How does a small protein take hold of a surface that is both oily and charged? Our target, a DUF6974 domain-containing protein from Alphaproteobacteria, posed that problem where its helices met its strands. Aromatic and aliphatic side chains lay beside acids and bases, and burying a charge is costly unless it finds a partner.

The target sequence was: MDIKAILMTYNTFTFKTEAQMLLFKRIWEDNGTALFDKIKKKGCTRFCLNQIWNVKGTFKMSILFEYESPTSFKQCQNELENFTKNLMKELQAADPVIEASRNIVLQDLRV

Our starting binder was this nanobody: ELQLVESGGGLVQAGGSLTVSCAASGFTMKRFYNGWSRQAPGKERELVAMIARGGTTKYADTVEGRFTISRDNAKNTLYLQMNSLKPEDTAMYYCVAHISFFDDHPEDNFDYWGQGTQVTVSG

Structure prediction before any mutation:
């Protein structure tokens, strides 16, 4: 039985200050729905913005994107690049250290 | 407003060394993937060196051991030190950048390119 692969990206963002983290959060509050409306048409199935809460003394967030396939992931890249270019000034002001991962989903159990 | 400006190209004898530079404006290089791509007349473009946002470097097999990519974050400048140069290294050398806050395909998707600087290796 073949495992049906879903591609998922999980990126963490570490900020020097709380103000920079809140700026990053605001960028997504202001722009995230419009981005998702575009990429869901190209096979992105989930966007999830998170604050990483349990690491004392840090300001960290994460973003999860889920895609129907590796093809869907590639089809969405143009819009993600445009998002970055259009918001470059604000994103650079938030100044995160980024750790990125691209994952093949091996097991996905839901209620 | 985003610019990549290469300099330092020229004519050099085989076996010699040369450093090319790339000054960036409009973005902070250390946040993104930066690299050097080259193209000889009639040939396909070749990514010769890349430096990731975390500082990890990667080289084409054709230049590994001879070329060194580095980045001076204070000057927002990318370098390529080229040693043991061969006539086959003759090409236009382009500074390239992938500007994304996402993990996409940086080796396949450099969206900003400089004008290039010519390196010619004689002998």
């Amino acid at each position: 039985m073949d495992i049906k692969a879903i591609l998922m990206t999980y990126n963490t963002f570490t900020f020097k200050t709380e103000a920079q983290m809140l700026l990053f959060k605001r960028i997504w509050e202001d722009n995230g729905t419009a981005l998702f409306d575009k990429i869901k048409k190209k096979g992105c199935t989930r966007f999830c913005l998170n604050q990483i809460w349990n690491v004392k003394g840090t300001f960290k967030m994460s973003i999860l994107f889920e895609y129907e396939s590796p093809t869907s992931f590639k089809q969405c890249q143009n819009e993600l690049e445009n998002f970055t270019k259009n918001l470059m000034k604000e994103l650079q002001a938030a100044d995160p250290v980024i750790e990125a991962s691209r994952n093949i989903v091996l097991q996905d159990l839901r209620v | 407003e985003l610019q990549l400006v290469e300099s330092g190209g020229g004519l050099v004898q085989a076996g010699g060394s040369l450093t090319v530079s790339c000054a960036a404006s409009g973005f902070t290089m250390k946040r993104f993937y930066n690299g050097w791509s080259r193209q000889a007349p009639g040939k396909e473009r070749e990514l010769v060196a890349m430096i990731a946002r975390g500082g990890t470097t990667k080289y084409a097999d054709t230049v590994e051991g001879r070329f060194t990519i580095s980045r001076d974050n204070a000057k927002n400048t990318l370098y390529l030190q080229m040693n043991s140069l061969k006539p086959e290294d003759t090409a236009m050398y382009y500074c390239v950048a992938h500007i994304s806050f996402f993990d996409d395909h940086p080796e396949d998707n450099f969206d900003y390119w400089g004008q290039g600087t010519q390196v010619t290796v004689s002998g």

Every structure and outcome here came from computation, and none from measurement. Numbering ran sequentially along each chain rather than by an antibody scheme. Mutated residues were always the binder's, and the residues they touched were the target's.

## Trial 1: Positions 32, 99 and 101

We began with Phe32Trp in CDR1, plus Ile99Tyr and Phe101Leu in CDR3. Phe32 and Ile99 had rested on the target's Met88, and Phe101 on Thr84, Leu91, Pro96 and Ile98.

The variant's predicted binding outperformed the starting design's, making it the running best. Trp32 kept Met88 and hydrogen-bonded to Gln92, while Tyr99 spread over Thr84, Met88, Leu91 and Ile98. Leu101 met Phe13, Phe24 and Leu91, with a backbone hydrogen bond to Asn11. Tyrosine apparently took over much of Phe101's ground, letting leucine settle elsewhere, though no mutation could be credited alone.

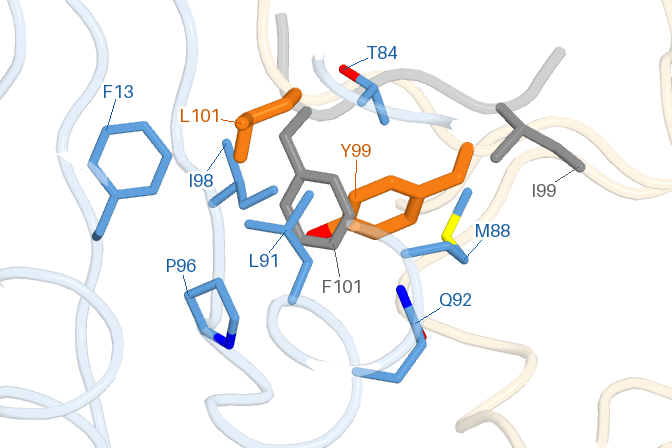
Phe101Leu and Ile99Tyr near the target's Phe13, Met88 and Leu91, with old side chains gray, new ones orange and target residues blue. Throughout, dashed lines are the polar contacts of just the one model drawn; the description keeps to bonds found in a majority of the models.

## Trial 2: Positions 26, 102 and 111

Next came Gly26Lys, Phe102Tyr and Asp111Asn. Gly26 had grazed Gln92, and Asp111 had formed a salt bridge with Lys85. Phe102 had nestled among the target's Trp28, Phe65, Leu80 and Phe83.

This variant was predicted to leave the binder less able to bind. Tyr102 lost Trp28 and Phe83, Asn111 touched Lys85 without the salt bridge, and Lys26 gained nothing. A hydroxyl in an oily pocket and a missing charge were both plausible costs.

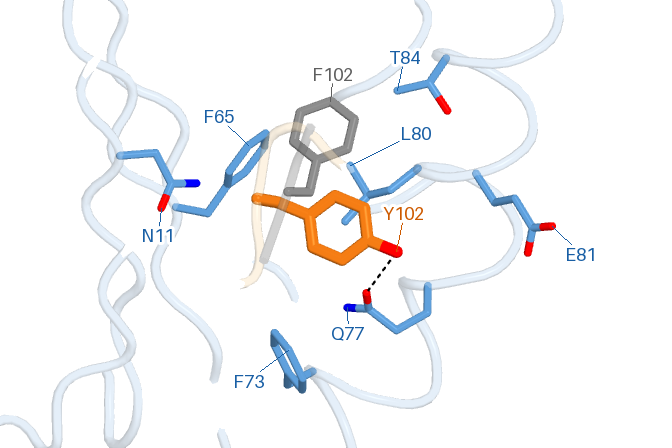
Phe102Tyr with the target's Phe65, Leu80 and Thr84.

## Trial 3: Positions 32, 99 and 101

Trp32Thr, Tyr99Phe and Leu101Ile revisited the side chains covering the target's Met88, Gln92, Leu91 and Phe13.

Should these mutations be made, the prediction ran, recognition would deteriorate. Thr32 left Met88 and lost the hydrogen bond to Gln92. Phe99 traded Ile98 for Gln92, and Ile101 traded Phe13 for Ile98. Threonine was probably too short to replace an indole, although the other changes may have contributed.

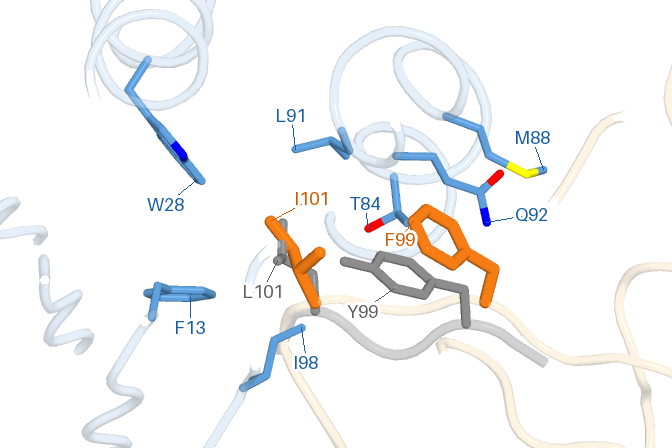
Leu101Ile and Tyr99Phe with the target's Phe13, Met88, Leu91 and Ile98.

## Trial 4: Positions 53, 99 and 103

This trial combined Arg53Phe, Tyr99Leu and Asp103Glu. Arg53, in CDR2, had leaned on Ile98, Tyr99 had covered the patch around Met88, and Asp103 had paired with the target's Arg102.

The modelled interface was plausibly far less stable. No reliable binding pose emerged, so there were no new contacts to read, and the loss of tyrosine's broad ring was only one suspect.

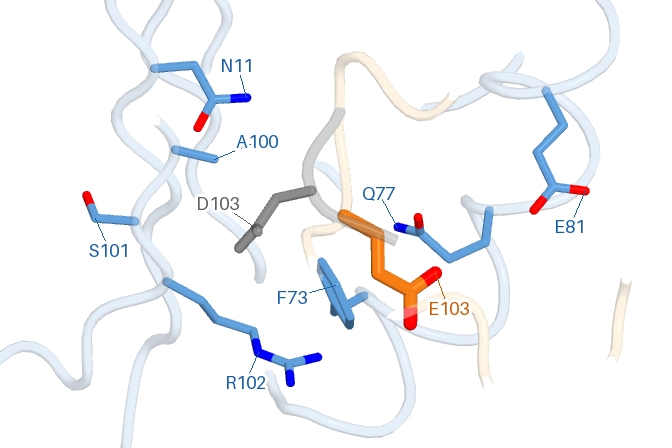
Asp103Glu with the target's Gln77, Glu81 and Arg102.

## Trial 5: Positions 31 and 102

Arg31Phe and Phe102Ser followed. Arg31 had made a salt bridge to Asp95, hydrogen-bonded to the backbone of Pro96 and touched Val97. Phe102 had occupied its hydrophobic pocket.

The variant's predicted binding fell far below that of the running best, and the binder could not be placed with confidence. Removing a charge pair or leaving the pocket largely empty could each have been responsible.

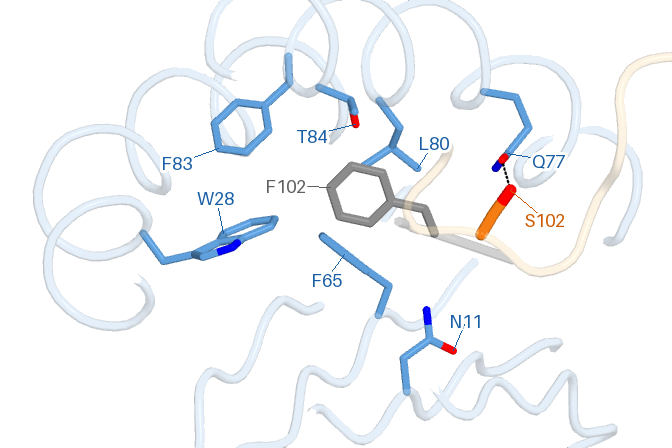
Phe102Ser with the target's Trp28, Phe65, Leu80 and Phe83.

## Trial 6: Positions 28 and 109

Thr28Lys and Asn109Lys added positive charge to CDR1 and CDR3. Thr28 had only brushed Gln92 and Asp95, and Asn109 had no steady partner.

The pair was expected to leave the binder better able to bind, and both joined the running best. Lys28 formed a salt bridge with Asp95 and Lys109 just reached Glu81, although the binder's Arg31 let go of Pro96. A second cation at Asp95 seemed the likeliest benefit, but the lysines were never tested separately.

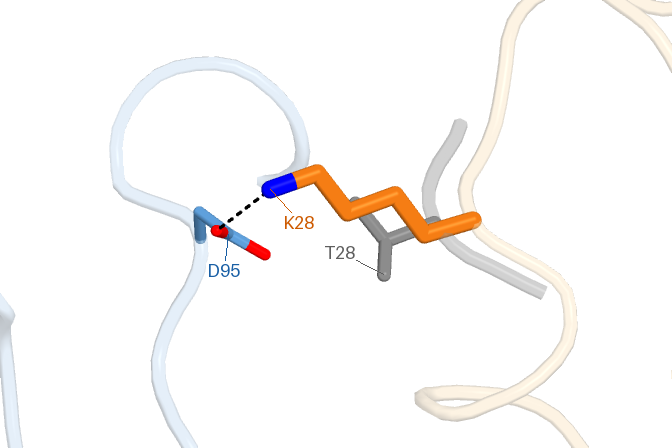
Thr28Lys beside the target's Asp95.

## Trial 7: Positions 101 and 111

Then came Leu101Met and Asp111Tyr. Leu101 had touched Phe13, Phe24 and Leu91, while Asp111 had paired with Lys85 close to the like-charged Glu81.

With these mutations, recognition was predicted to continue essentially unaltered. Met101 additionally reached the target's Trp28 and Phe83. Tyr111 hydrogen-bonded to Glu81 and lay against Lys85, giving up the salt bridge. Gains and losses may have cancelled, and neither mutation was kept.

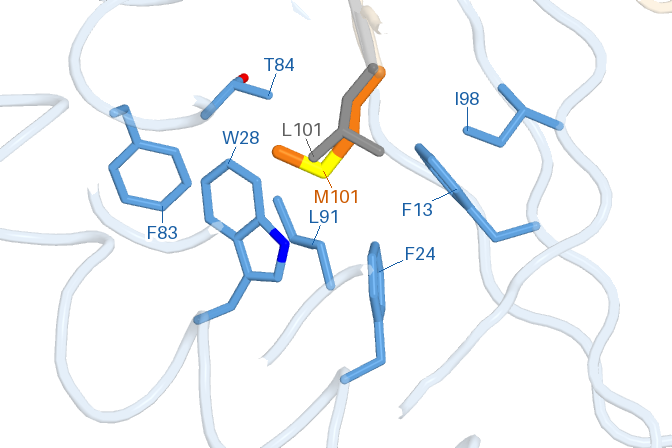
Leu101Met among the target's Phe13, Phe24, Trp28 and Phe83.

## Trial 8: Positions 31, 32 and 111

Arg31Ile, Trp32Tyr and Asp111Asn came together. Arg31 and Asp111 had held salt bridges to Asp95 and Lys85, respectively, and Trp32 had engaged Met88 and Gln92.

The computed interface was plausibly much less stable, with no dependable pose. Neutralizing two paired charges offered a reasonable explanation, though the smaller ring could also have mattered.

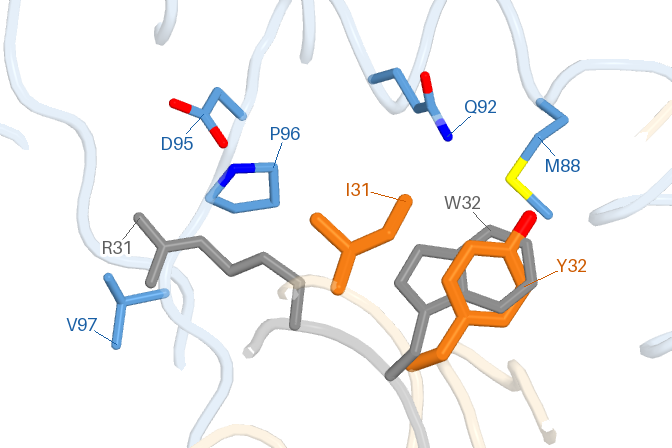
Arg31Ile and Trp32Tyr with the target's Met88, Gln92 and Asp95.

## Trial 9: Positions 99 and 112

Tyr99Gln and Tyr112Leu replaced two CDR3 rings. Both had touched Met88, and Tyr99 had also covered Thr84 and Leu91.

In predicted binding, this variant greatly underperformed the running best. Its placement was uncertain, but a flexible, polar glutamine was presumably a poor substitute for a ring on that largely nonpolar helix face.

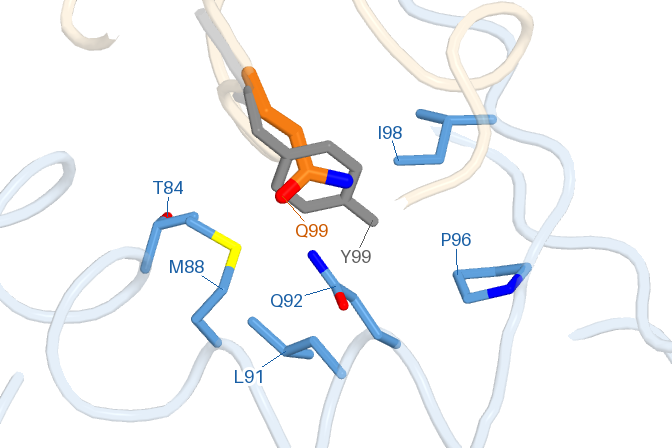
Tyr99Gln with the target's Thr84, Met88 and Leu91.

## Trial 10: Positions 52 and 54

Ala52Leu and Gly54Ser enlarged two CDR2 residues that had made no lasting contact with the target.

The variant was predicted to leave the binder about as able to bind as before, and was not carried forward. Neither new side chain engaged the target, which probably explained the indifference.

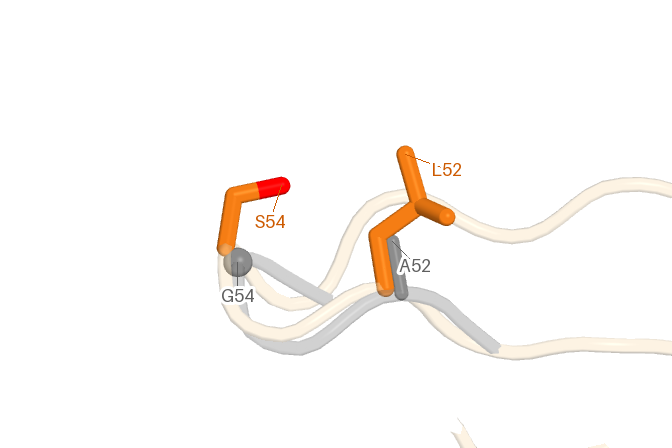
Ala52Leu and Gly54Ser, with no target residue near enough to draw.

## Trial 11: Positions 34 and 108

Asn34Met in CDR1 and Asp108Gly in CDR3 also changed residues without steady target partners.

Were these mutations made, modelled recognition would stay much the same. Met34 and Gly108 found no partners either, so the interface apparently depended little on these changes. The running best stood.

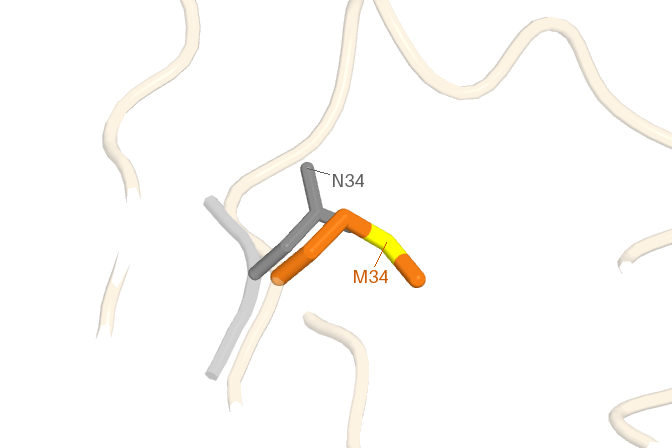
Asn34Met, with no target residue close enough to show.

## Trial 12: Positions 99 and 101

Next were Tyr99Arg and Leu101Thr. Tyr99 had lain across Thr84, Met88 and Leu91, and Leu101 against Phe13, Phe24 and Leu91.

The interface after these mutations was predicted to be far less stable, and no trustworthy pose remained. A charge and a hydroxyl would probably have paid heavily to shed water against such oily neighbours.

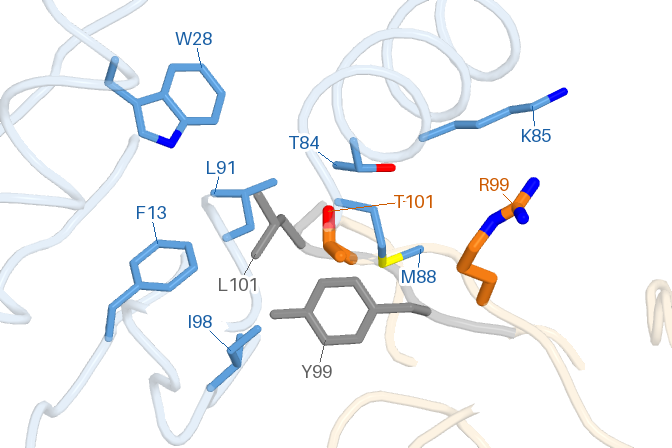
Leu101Thr and Tyr99Arg with the target's Phe13, Met88 and Leu91.

## Trial 13: Positions 99 and 102

Tyr99Leu and Phe102Leu put aliphatic side chains where rings had covered the Met88 patch and filled the pocket beside Phe65.

The variant's computed binding trailed the running best by a wide margin, without a settled pose. Hydrophobicity alone seemed insufficient, and at least one position probably needed a ring's size or flatness.

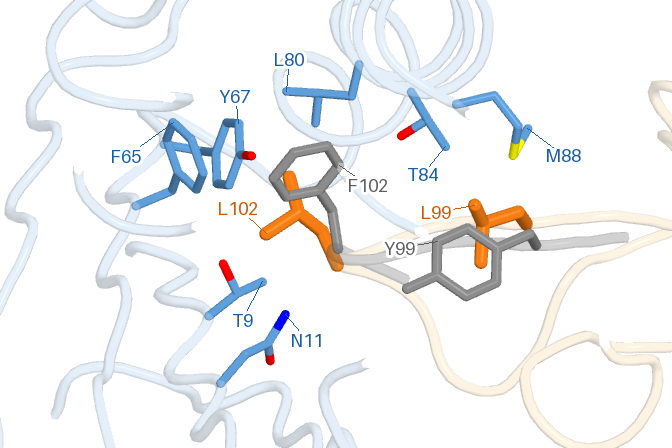
Phe102Leu and Tyr99Leu with the target's Phe65, Leu80 and Met88.

## Trial 14: Positions 26 and 32

Gly26Leu and Trp32Glu both fell in CDR1. Gly26 had no regular partner, whereas Trp32 had covered Met88 and hydrogen-bonded to Gln92.

This variant was expected to leave the binder much less able to bind. Its position on the target was unresolved. A carboxylate likely suited Met88 poorly, though replacing glycine might also have strained the loop.

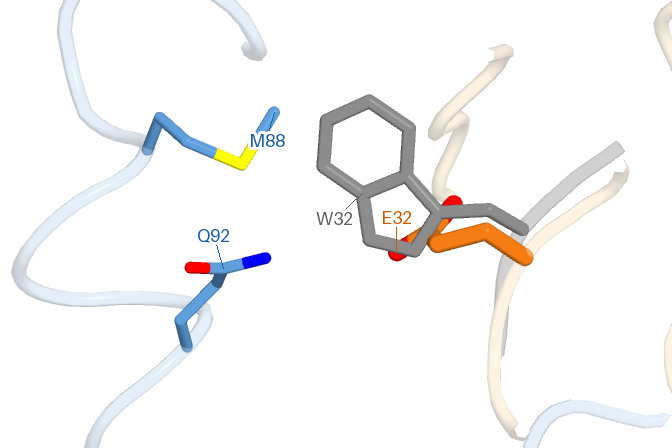
Trp32Glu with the target's Met88 and Gln92.

## Trial 15: Positions 100 and 105

Ser100Gly and His105Glu both fell in CDR3. Ser100 had skimmed Ile98, and His105 had made no consistent contact.

Should both be made, recognition was predicted to improve greatly, and this became the running best. The binder's Glu105 and Asp104 formed salt bridges with the target's Arg102. Meanwhile, its Asp103 left Arg102 and sat near Glu81, and its Trp32 lost Gln92. The added acid plausibly complemented the arginine, and glycine may have let the loop rearrange, but their contributions were not separated.

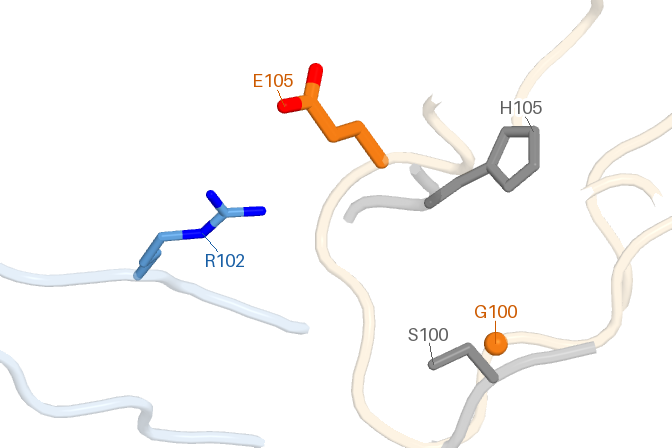
His105Glu and Ser100Gly with the target's Arg102.

## Trial 16: Positions 27 and 103

Then came Phe27Val and Asp103Ile. Phe27 had scarcely reached Gln92, and Asp103 had sat near the like-charged Glu81.

The modelled interface was plausibly far less stable. Val27 rested on Gln92, and Ile103 grazed Gln77 and Ala100. The binder's Glu105 and Glu107 lost salt bridges to Arg102, and its Lys109 lost a hydrogen bond to Gln77. Despite its awkward neighbour, Asp103 may have helped organize the loop.

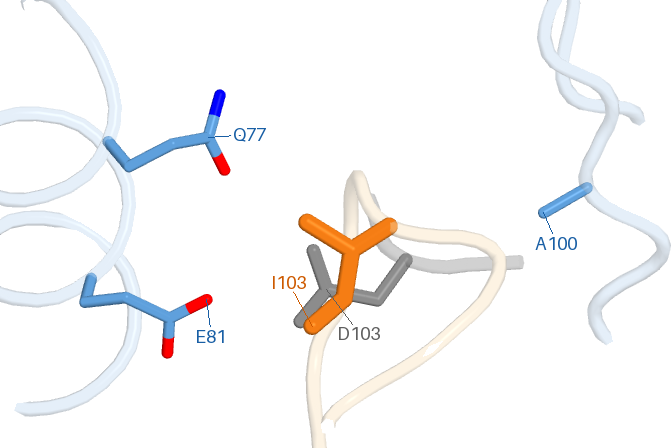
Asp103Ile with the target's Gln77, Glu81 and Ala100.

## Trial 17: Positions 98, 101 and 111

This trial combined His98Gly, Leu101Ile and Asp111Ala. His98 had brushed Glu81, Leu101 had touched Phe13 and Leu91, and Asp111 had paired with Lys85.

The variant's predicted binding sharply underperformed the running best. Ile101 actually added contacts with Asn11, Phe24 and Ile98, but Ala111 lost the salt bridge, Gly98 had no steady partner, and the binder's Tyr99 left Ile98. The missing charge or a loosened loop might have outweighed the gains.

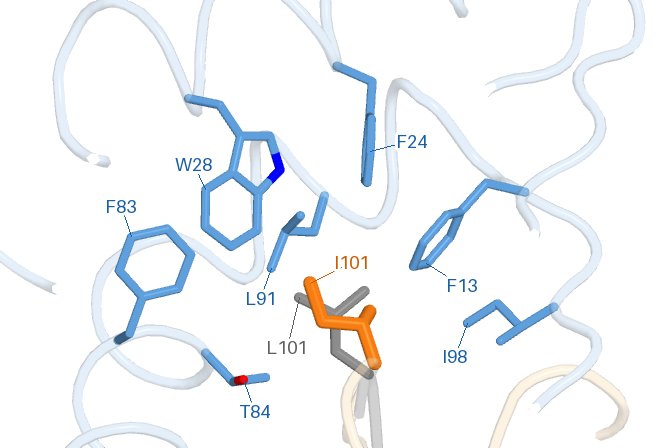
Leu101Ile among the target's Phe13, Phe24, Leu91 and Ile98.

## Trial 18: Positions 52 and 103

Ala52Leu returned alongside Asp103Thr. Ala52 had no stable contact, and Asp103 had lain near Glu81.

With these mutations, recognition was expected to deteriorate. Leu52 stayed clear of the target, and Thr103 made only glancing contacts. The binder's Glu105 lost Arg102, and its Lys109 lost Gln77 and Glu81. Since Ala52Leu had been tolerated earlier, suspicion again fell on removing Asp103.

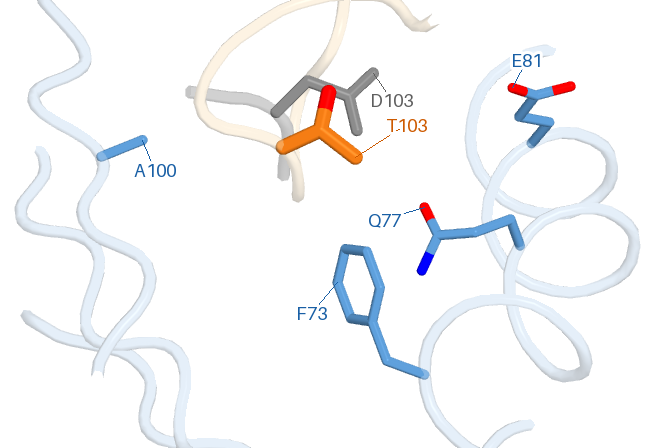
Asp103Thr with the target's Phe73, Gln77, Glu81 and Ala100.

## What the predictions favored

The overall best design came from trial 15 and was predicted to bind far better than the start. It carried Thr28Lys, Phe32Trp, Ile99Tyr, Ser100Gly, Phe101Leu, His105Glu and Asn109Lys.

Its sequence was: ELQLVESGGGLVQAGGSLTVSCAASGFKMKRWYNGWSRQAPGKERELVAMIARGGTTKYADTVEGRFTISRDNAKNTLYLQMNSLKPEDTAMYYCVAHYGLFDDEPEDKFDYWGQGTQVTVSG

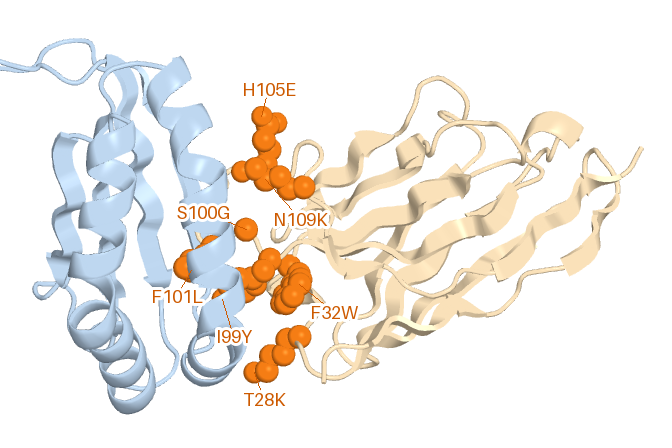
The whole final complex, with the target pale blue, the binder pale orange and side chains that differ from the start as orange spheres.

So what did this target want? Mutations always came in groups, so each preference remained an inference. The predictions favored a hydrophobic centre on the binder: phenylalanine at 102 for the pocket of Trp28, Phe65, Leu80 and Phe83, tyrosine at 99 and tryptophan at 32 over Met88, and leucine or methionine at 101 against Phe13 and Leu91.

Around that centre they favored complementary charges. Binder cations at 28 and 31 faced Asp95, and one at 109 faced Glu81. Binder acids at 104, 105 and 107 met Arg102, and one at 111 met Lys85, although tyrosine there was tolerated alongside Met101. The predictions disfavored variants that shrank the central rings, put polar side chains on the oily surface, removed paired charges without compensation, or replaced the binder's Asp103, whose apparent value lay beyond its own contacts.